Student: How does a nanobody grip a helical surface where greasy side chains lie among charged ones? The target is the lactose/cellobiose-specific IIA subunit of a PTS system from Erysipelotrichaceae.

Target: MDNKIVETSFDIIFNAGEARTECERGLKALEELDYETAENHLKTANEFIVKAHTKHTEILQSYIGEMEGQPFYMIFSHAQDTLMTINSEILIAKHLIKISKALYDKIK

Starting nanobody: DVQLQASGGGSVQAGGSLRLSCVASQNIFDDDVGGWYRQVPGSQRERVALIWRDITNYAGSVEGRFTISRDNAKNSIYLQMNNLKPEDSAVYYCRAGIGRAYWGQGTQVTVSS

Predicted structure:
Amino acid sequence: MDNKIVETSFDIIFNAGEARTECERGLKALEELDYETAENHLKTANEFIVKAHTKHTEILQSYIGEMEGQPFYMIFSHAQDTLMTINSEILIAKHLIKISKALYDKIK
Amino acid sequence: DVQLQASGGGSVQAGGSLRLSCVASQNIFDDDVGGWYRQVPGSQRERVALIWRDITNYAGSVEGRFTISRDNAKNSIYLQMNNLKPEDSAVYYCRAGIGRAYWGQGTQVTVSS
Repeated sequence: MDNKIVETSFDIIFNAGEARTECERGLKALEELDYETAENHLKTANEFIVKAHTKHTEILQSYIGEMEGQPFYMIFSHAQDTLMTINSEILIAKHLIKISKALYDKIK
Repeated sequence: DVQLQASGGGSVQAGGSLRLSCVASQNIFDDDVGGWYRQVPGSQRERVALIWRDITNYAGSVEGRFTISRDNAKNSIYLQMNNLKPEDSAVYYCRAGIGRAYWGQGTQVTVSS
């Protein structure tokens, strides 16, 4: 019971972490104005963040009743914070790529 | 950048024990998840054991036989593997994250019947 909530919380953290790694690689490519590489990394980051969101939804839909009658789950709180923080970083990174590309196109 | 270095693999007979070590170049296990994964050729990498603070999680196939631990003073996590079985043979990888995924190189574990 608790093992499944803990396990899925770790899965959220795992996938969000993979997403953040890809997001950082995309931003590093952006520093070199390599827009194709940057966009490809952000696509991969998005795939991982979607997996993390799916696992988060799984907890809310499948296990919320078990949590409401139980002590606070620190690992789930950590997983949720990790997911939301990294999701925000990816959103910003996507916009940074678009802004940089638009400026580059006007300047060159 | 955080470097992870895994060691301690080798060959043992069934019923034997091995202890894997993963040393990080920085304090990473203090506040974020550490873990061990394994992969057999032709399969996806699978979770073995995870640790965050004093919370652990084990794959069902290893629960009761494997123990994950950490030593923050040495920037390390460990996997004590007891009562090893041939199906535990795989390449073992350590992983760490401070909201970012870092992977170590694999260490081979081979358990013969």

Tutor: It has to cover nonpolar groups without stranding charges. Every structure and outcome here is computed, not measured. Numbering is sequential along each chain, not an antibody scheme.

Student: Suppose the binder's CDR3 gets G to Y at position 99. Would that be an upgrade?

Tutor: No, a predicted downgrade. G99's backbone hydrogen-bonds to target R20, whereas the tyrosine design has no reliable placement. The ring may not fit this loop.

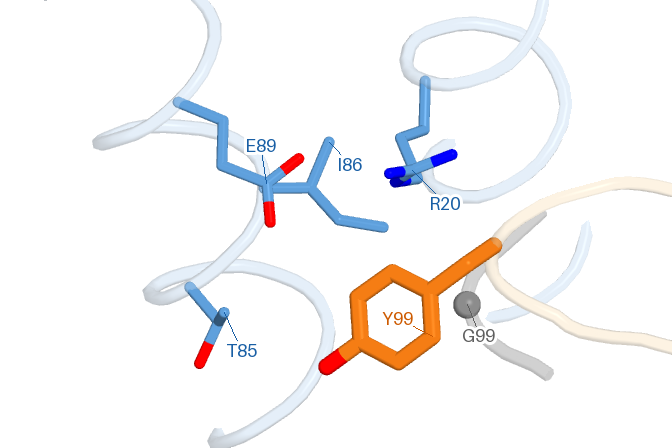
G to Y at position 99 near target R20, T85, I86 and E89, with the old side chain gray, the new orange and target residues blue. Only one of the repeated predictions is pictured each time, with dashes for its possible hydrogen bonds; the text goes by what most predictions agree on, which may be fewer bonds.

Student: Is Y to H at position 58, in CDR2, an improvement over the running best?

Tutor: No, it's predicted to be on par. Neither residue keeps contact with the target, so we don't keep the change.

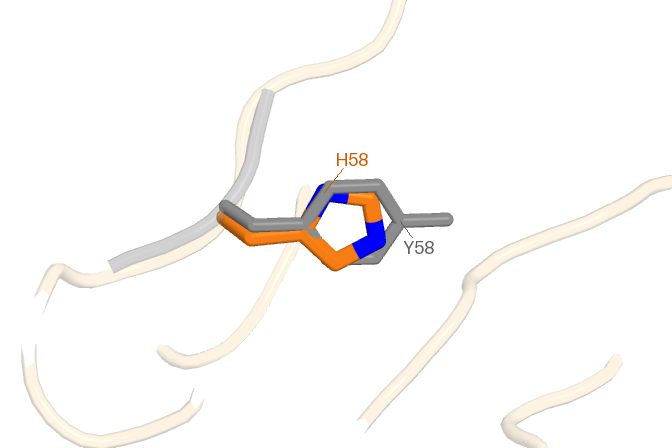
Y to H at position 58, with no target residue near enough to draw.

Student: Does D to T at position 31, in CDR1, reduce affinity?

Tutor: No, predicted affinity seems steady. Both residues only graze target H78, so the charge probably matters little. D31 stays.

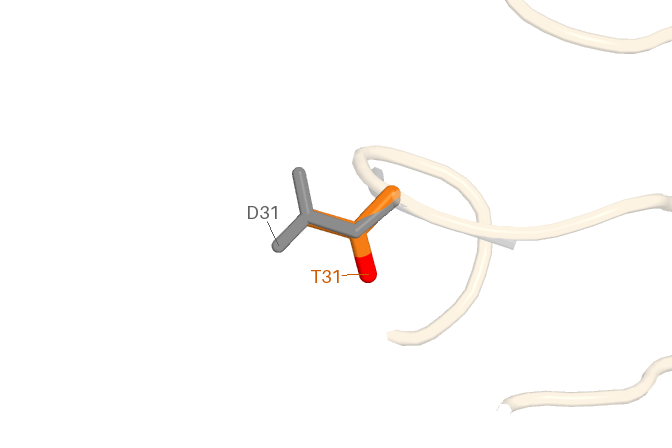
D to T at position 31, with no target residue near enough to draw.

Student: Would W to E at position 52 with R to D at position 100 be an upgrade?

Tutor: No, a computed downgrade, with no trustworthy pose. In CDR2, W52 rests against target F10, M74, I75 and H78; in CDR3, R100 forms a salt bridge with target E24. Acids plausibly suit neither setting, but the blame can't be divided.

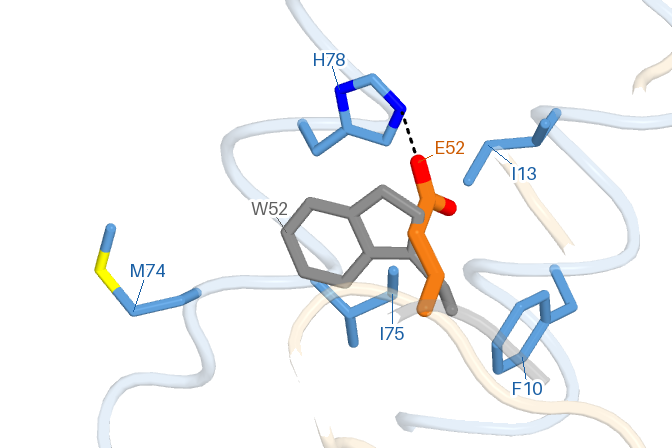
W to E at position 52 beside target F10, I13, M74, I75 and H78.

Student: Is I to V at position 98 an improvement?

Tutor: No, it's modelled as on par. This CDR3 residue trades a backbone hydrogen bond to target R20 for nonpolar contact with I13. The starting design remains the running best.

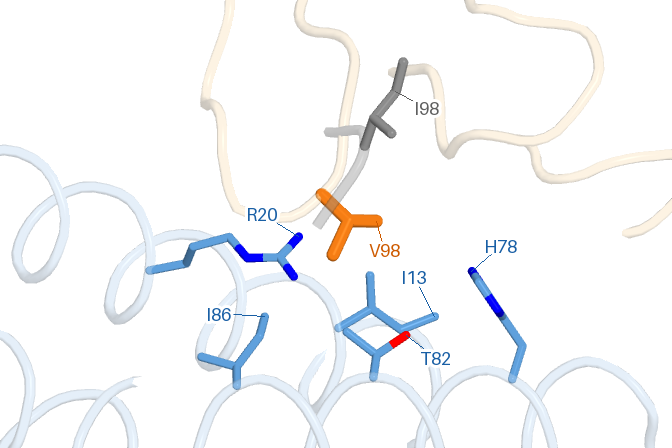
I to V at position 98 near target I13, R20, H78, T82 and I86.

Student: Do R to G at position 100 and A to G at position 101 reduce affinity?

Tutor: No, predicted affinity rises, making this the running best. The bridge to target E24 goes, but both glycine backbones hydrogen-bond to target T21, where previously only A101's did. Binder V33 and L50 also reach target F14. Flexibility may help the loop settle, though neither change is isolated.

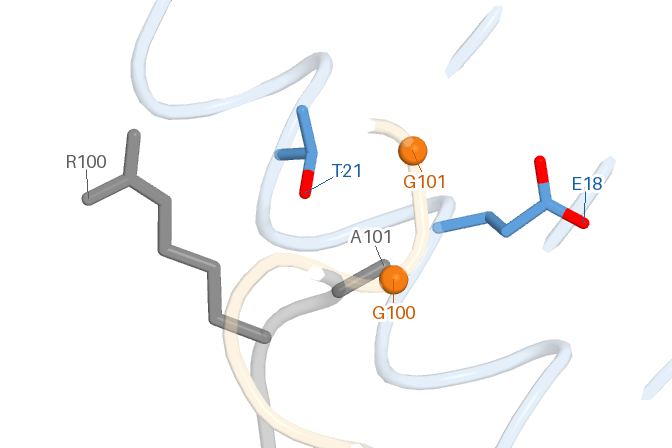
R to G at position 100 and A to G at position 101 near target E18 and T21, with the old binder laid onto the new pose.

Student: Suppose CDR2 gets L to Y at position 50 and W to N at position 52. An upgrade?

Tutor: No, a predicted downgrade. Y50 keeps leucine's contacts with target F10 and F14 and adds a hydrogen bond to D11, but N52 loses target M74 and H78. The new bond may not repay the lost coverage.

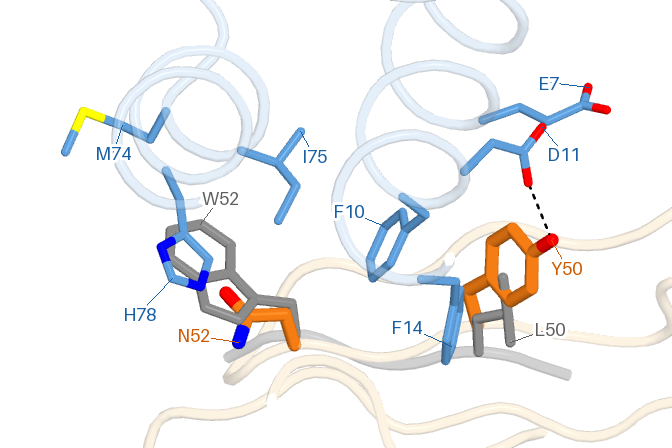
L to Y at position 50 and W to N at position 52 near target F10, D11, F14, M74 and H78.

Student: Is G to F at position 97, in CDR3, an improvement?

Tutor: Yes, a predicted improvement, and we carry it forward. Glycine only skims target I13, F14 and G17, while the ring lies against I13 and F14. Binder I98 also gains target I13 and T82. Filling this nonpolar space probably outweighs binder V33 and L50 leaving F14.

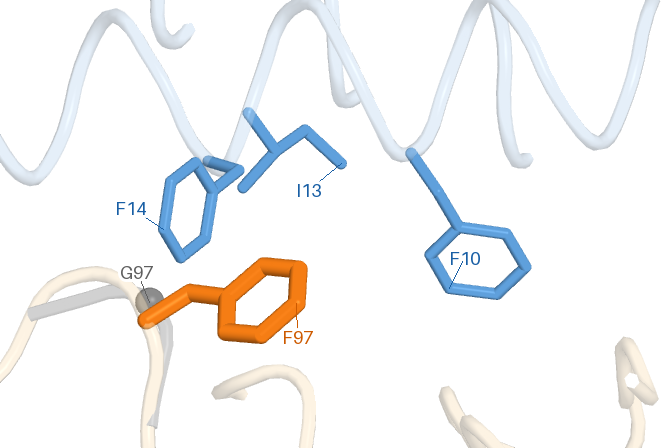
G to F at position 97 beside target F10, I13 and F14.

Student: Do L to M at position 50 and G to D at position 100 reduce affinity?

Tutor: Yes, predicted affinity falls sharply. M50 adds target F14 to leucine's F10 contact, but D100 puts a negative charge near target E24, where glycine had none. Repulsion is a plausible cause, though not isolated.

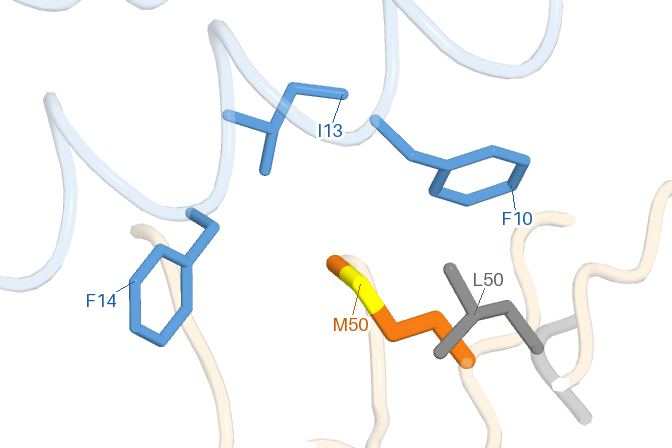
L to M at position 50 near target F10, I13 and F14.

Student: Would L to Y at position 50 with W to V at position 52 be an upgrade?

Tutor: No, a large predicted downgrade, without a dependable pose. Both original residues cover target F10, and W52 also hydrogen-bonds to target H78. Enlarging one while shrinking the other may spoil their fit.

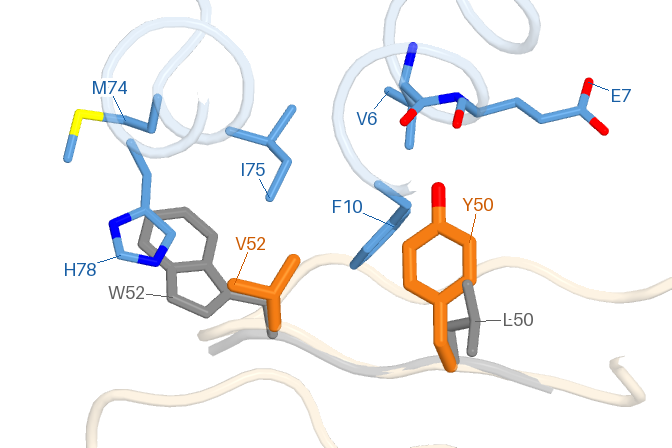
L to Y at position 50 and W to V at position 52, laid onto the earlier pose near target F10, M74, I75 and H78.

Student: Is I to M at position 55 with F to L at position 97 an improvement?

Tutor: No, a predicted step backward. In CDR2, M55 keeps target I75 but trades F10 for V6. L97 still reaches target I13 and F14, perhaps less fully than a ring. Either change could be responsible.

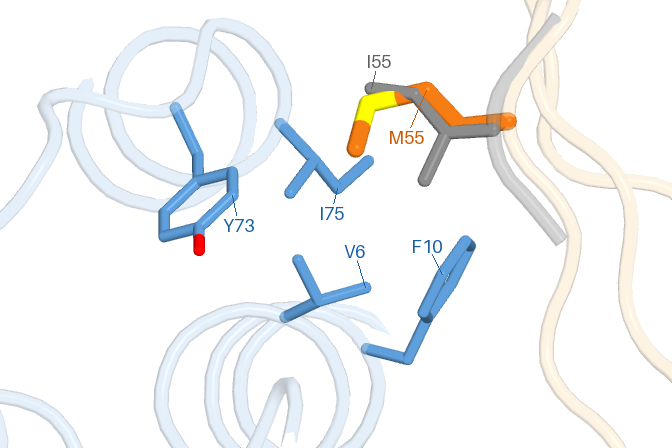
I to M at position 55 near target V6, F10, Y73 and I75.

Student: Do D to G at position 31 and V to N at position 33 reduce affinity?

Tutor: Yes, computed affinity drops steeply. G31 loses a marginal contact, while N33 gives up valine's hold on target F10 and I13 for a hydrogen bond to H78. A polar amide probably suits that greasy patch poorly, though glycine might also loosen CDR1.

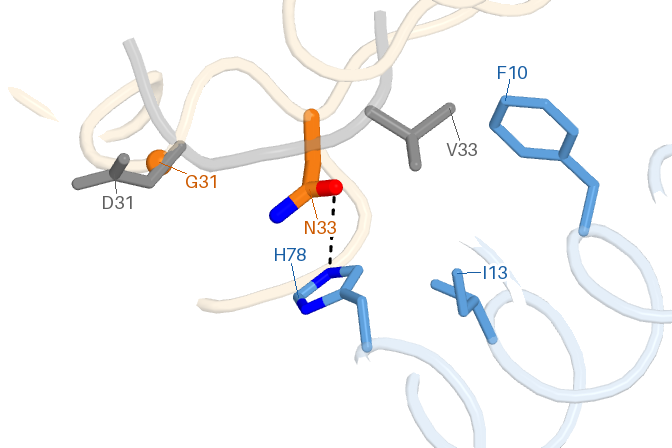
D to G at position 31 and V to N at position 33 near target F10, I13 and H78.

Student: Suppose we swap in W to G at position 52. An upgrade?

Tutor: No, more of a wash in the prediction, so W52 stays. Glycine loses the ring's contacts and merely brushes target F10, but the pose shifts: binder D1 pairs with target R25, and binder V33 reaches F14. These may compensate, so the earlier losses can't simply be blamed on removing tryptophan.

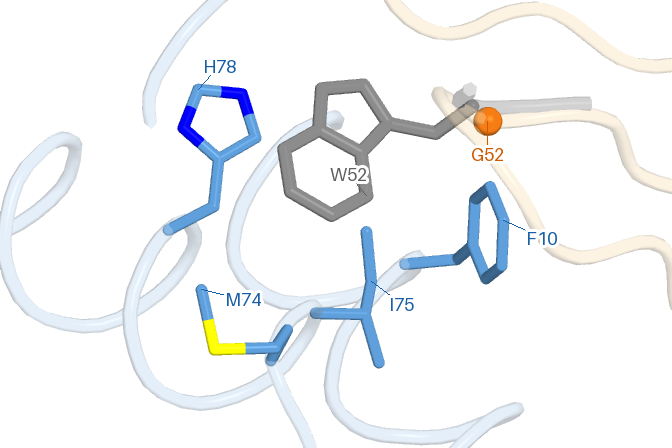
W to G at position 52 near target F10, M74, I75 and H78.

Student: Is D to H at position 31 with L to H at position 50 an improvement?

Tutor: No, a modelled step backward. Position 31 still grazes target H78, and position 50 still meets target F10. The contacts don't explain it, though histidine is more polar than leucine.

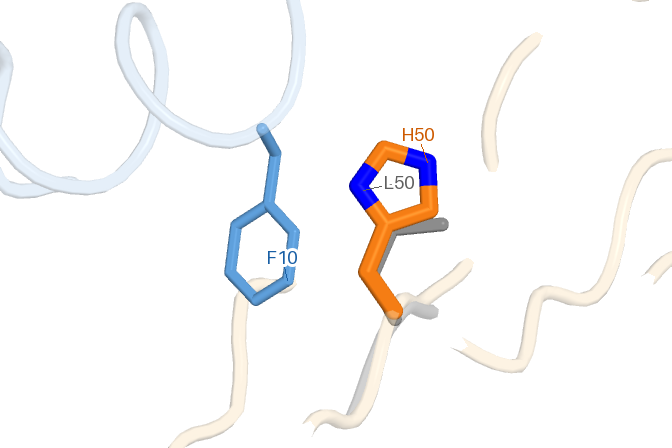
L to H at position 50 beside target F10.

Student: Do F to S at position 29 and I to V at position 55 reduce affinity?

Tutor: No, predicted affinity rises greatly, giving a new running best. Position 29, in CDR1, has no lasting target contact either way, and V55 keeps target F10 but releases I75. The pose shifts, with binder D1 bridging to target R25 and binder V33 gaining F14, while F97 leaves F14. Reseating may explain the gain, but neither change can claim it alone.

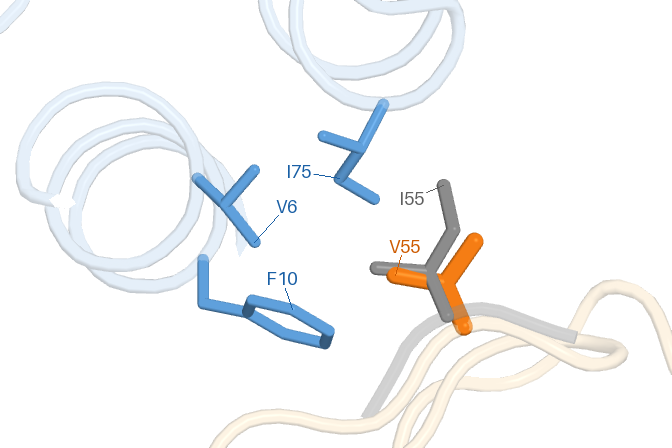
I to V at position 55 near target V6, F10 and I75.

Student: Would I to S at position 51 be an upgrade?

Tutor: No, a predicted wash. Either CDR2 residue lies just at the fringe of target F10, so I51 stays.

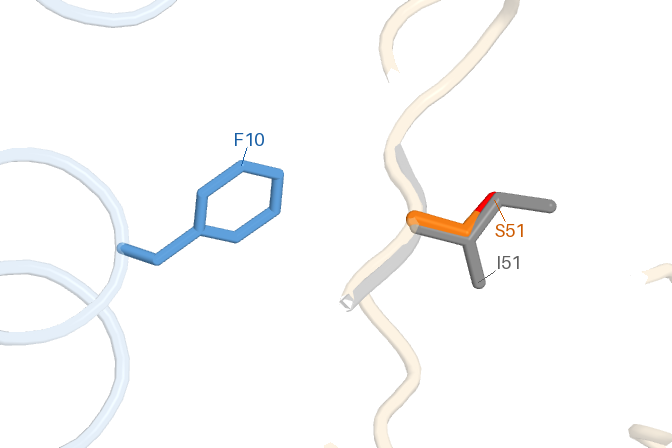
I to S at position 51 near target F10.

Student: Is G to K at position 35 with L to I at position 50 an improvement?

Tutor: No, a big predicted step backward, with no convincing pose. G35, in CDR1, sits just off target F14, and L50 touches F10 and F14. A long, charged lysine may crowd that patch, though isoleucine's branching could contribute.

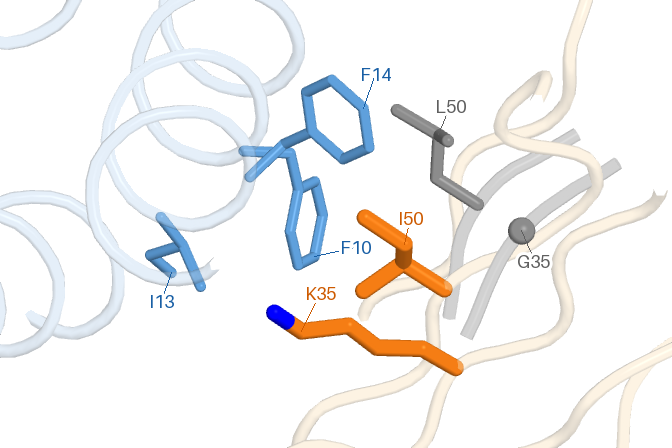
G to K at position 35 and L to I at position 50 near target F10, I13 and F14.

Student: Do R to V at position 95 and A to H at position 96 reduce affinity?

Tutor: Yes, predicted affinity falls heavily. In CDR3, R95 lies against target F14 and forms a salt bridge with E18, while A96 skirts F14. Neither replacement holds any target contact. Losing arginine's dual role is the likely cause, though it isn't isolated.

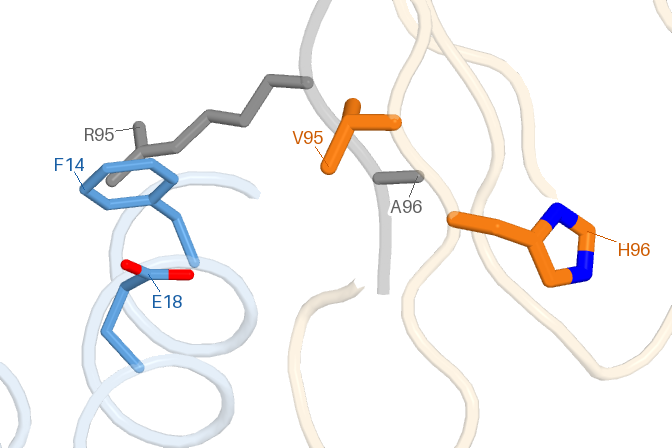
R to V at position 95 and A to H at position 96 near target F14 and E18.

Student: Which design comes out best?

Tutor: The one carrying S29, V55, F97, G100 and G101. It is predicted to bind far better than the start, with a confidently modelled interface.

Its sequence: DVQLQASGGGSVQAGGSLRLSCVASQNISDDDVGGWYRQVPGSQRERVALIWRDVTNYAGSVEGRFTISRDNAKNSIYLQMNNLKPEDSAVYYCRAFIGGGYWGQGTQVTVSS

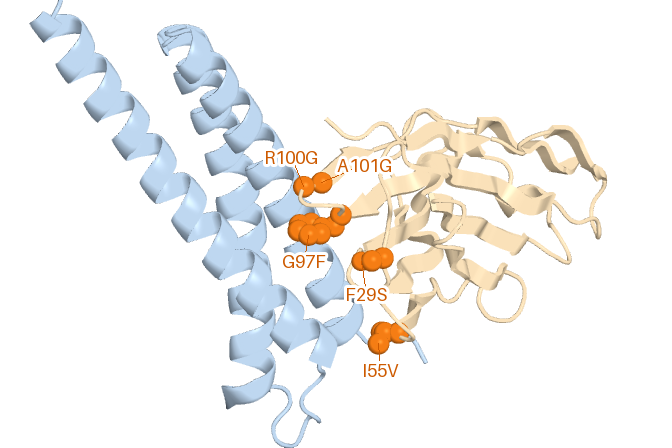
The final complex, with the target pale blue, the binder pale orange and the changed side chains as orange spheres.

Student: What does this target want from a binder?

Tutor: The predictions favor nonpolar cover for target F10, I13 and F14, supplied by binder V33, L50 and V55, with W52 extending to target M74, I75 and H78. They favor a ring at binder position 97, which ends up against target I13, G17, T82 and I86.

Around that core, binder R95 pairs with target E18, R47 with target E7, and D1 with target R25. Glycines at binder positions 99 to 101 suit a loop whose backbone bonds to target G17, R20 and T21.

The predictions disfavor a bulky ring at position 99 and, less certainly because those changes come in pairs, an acid near target E24, lysine at 35, or polar replacements at 33 and 50.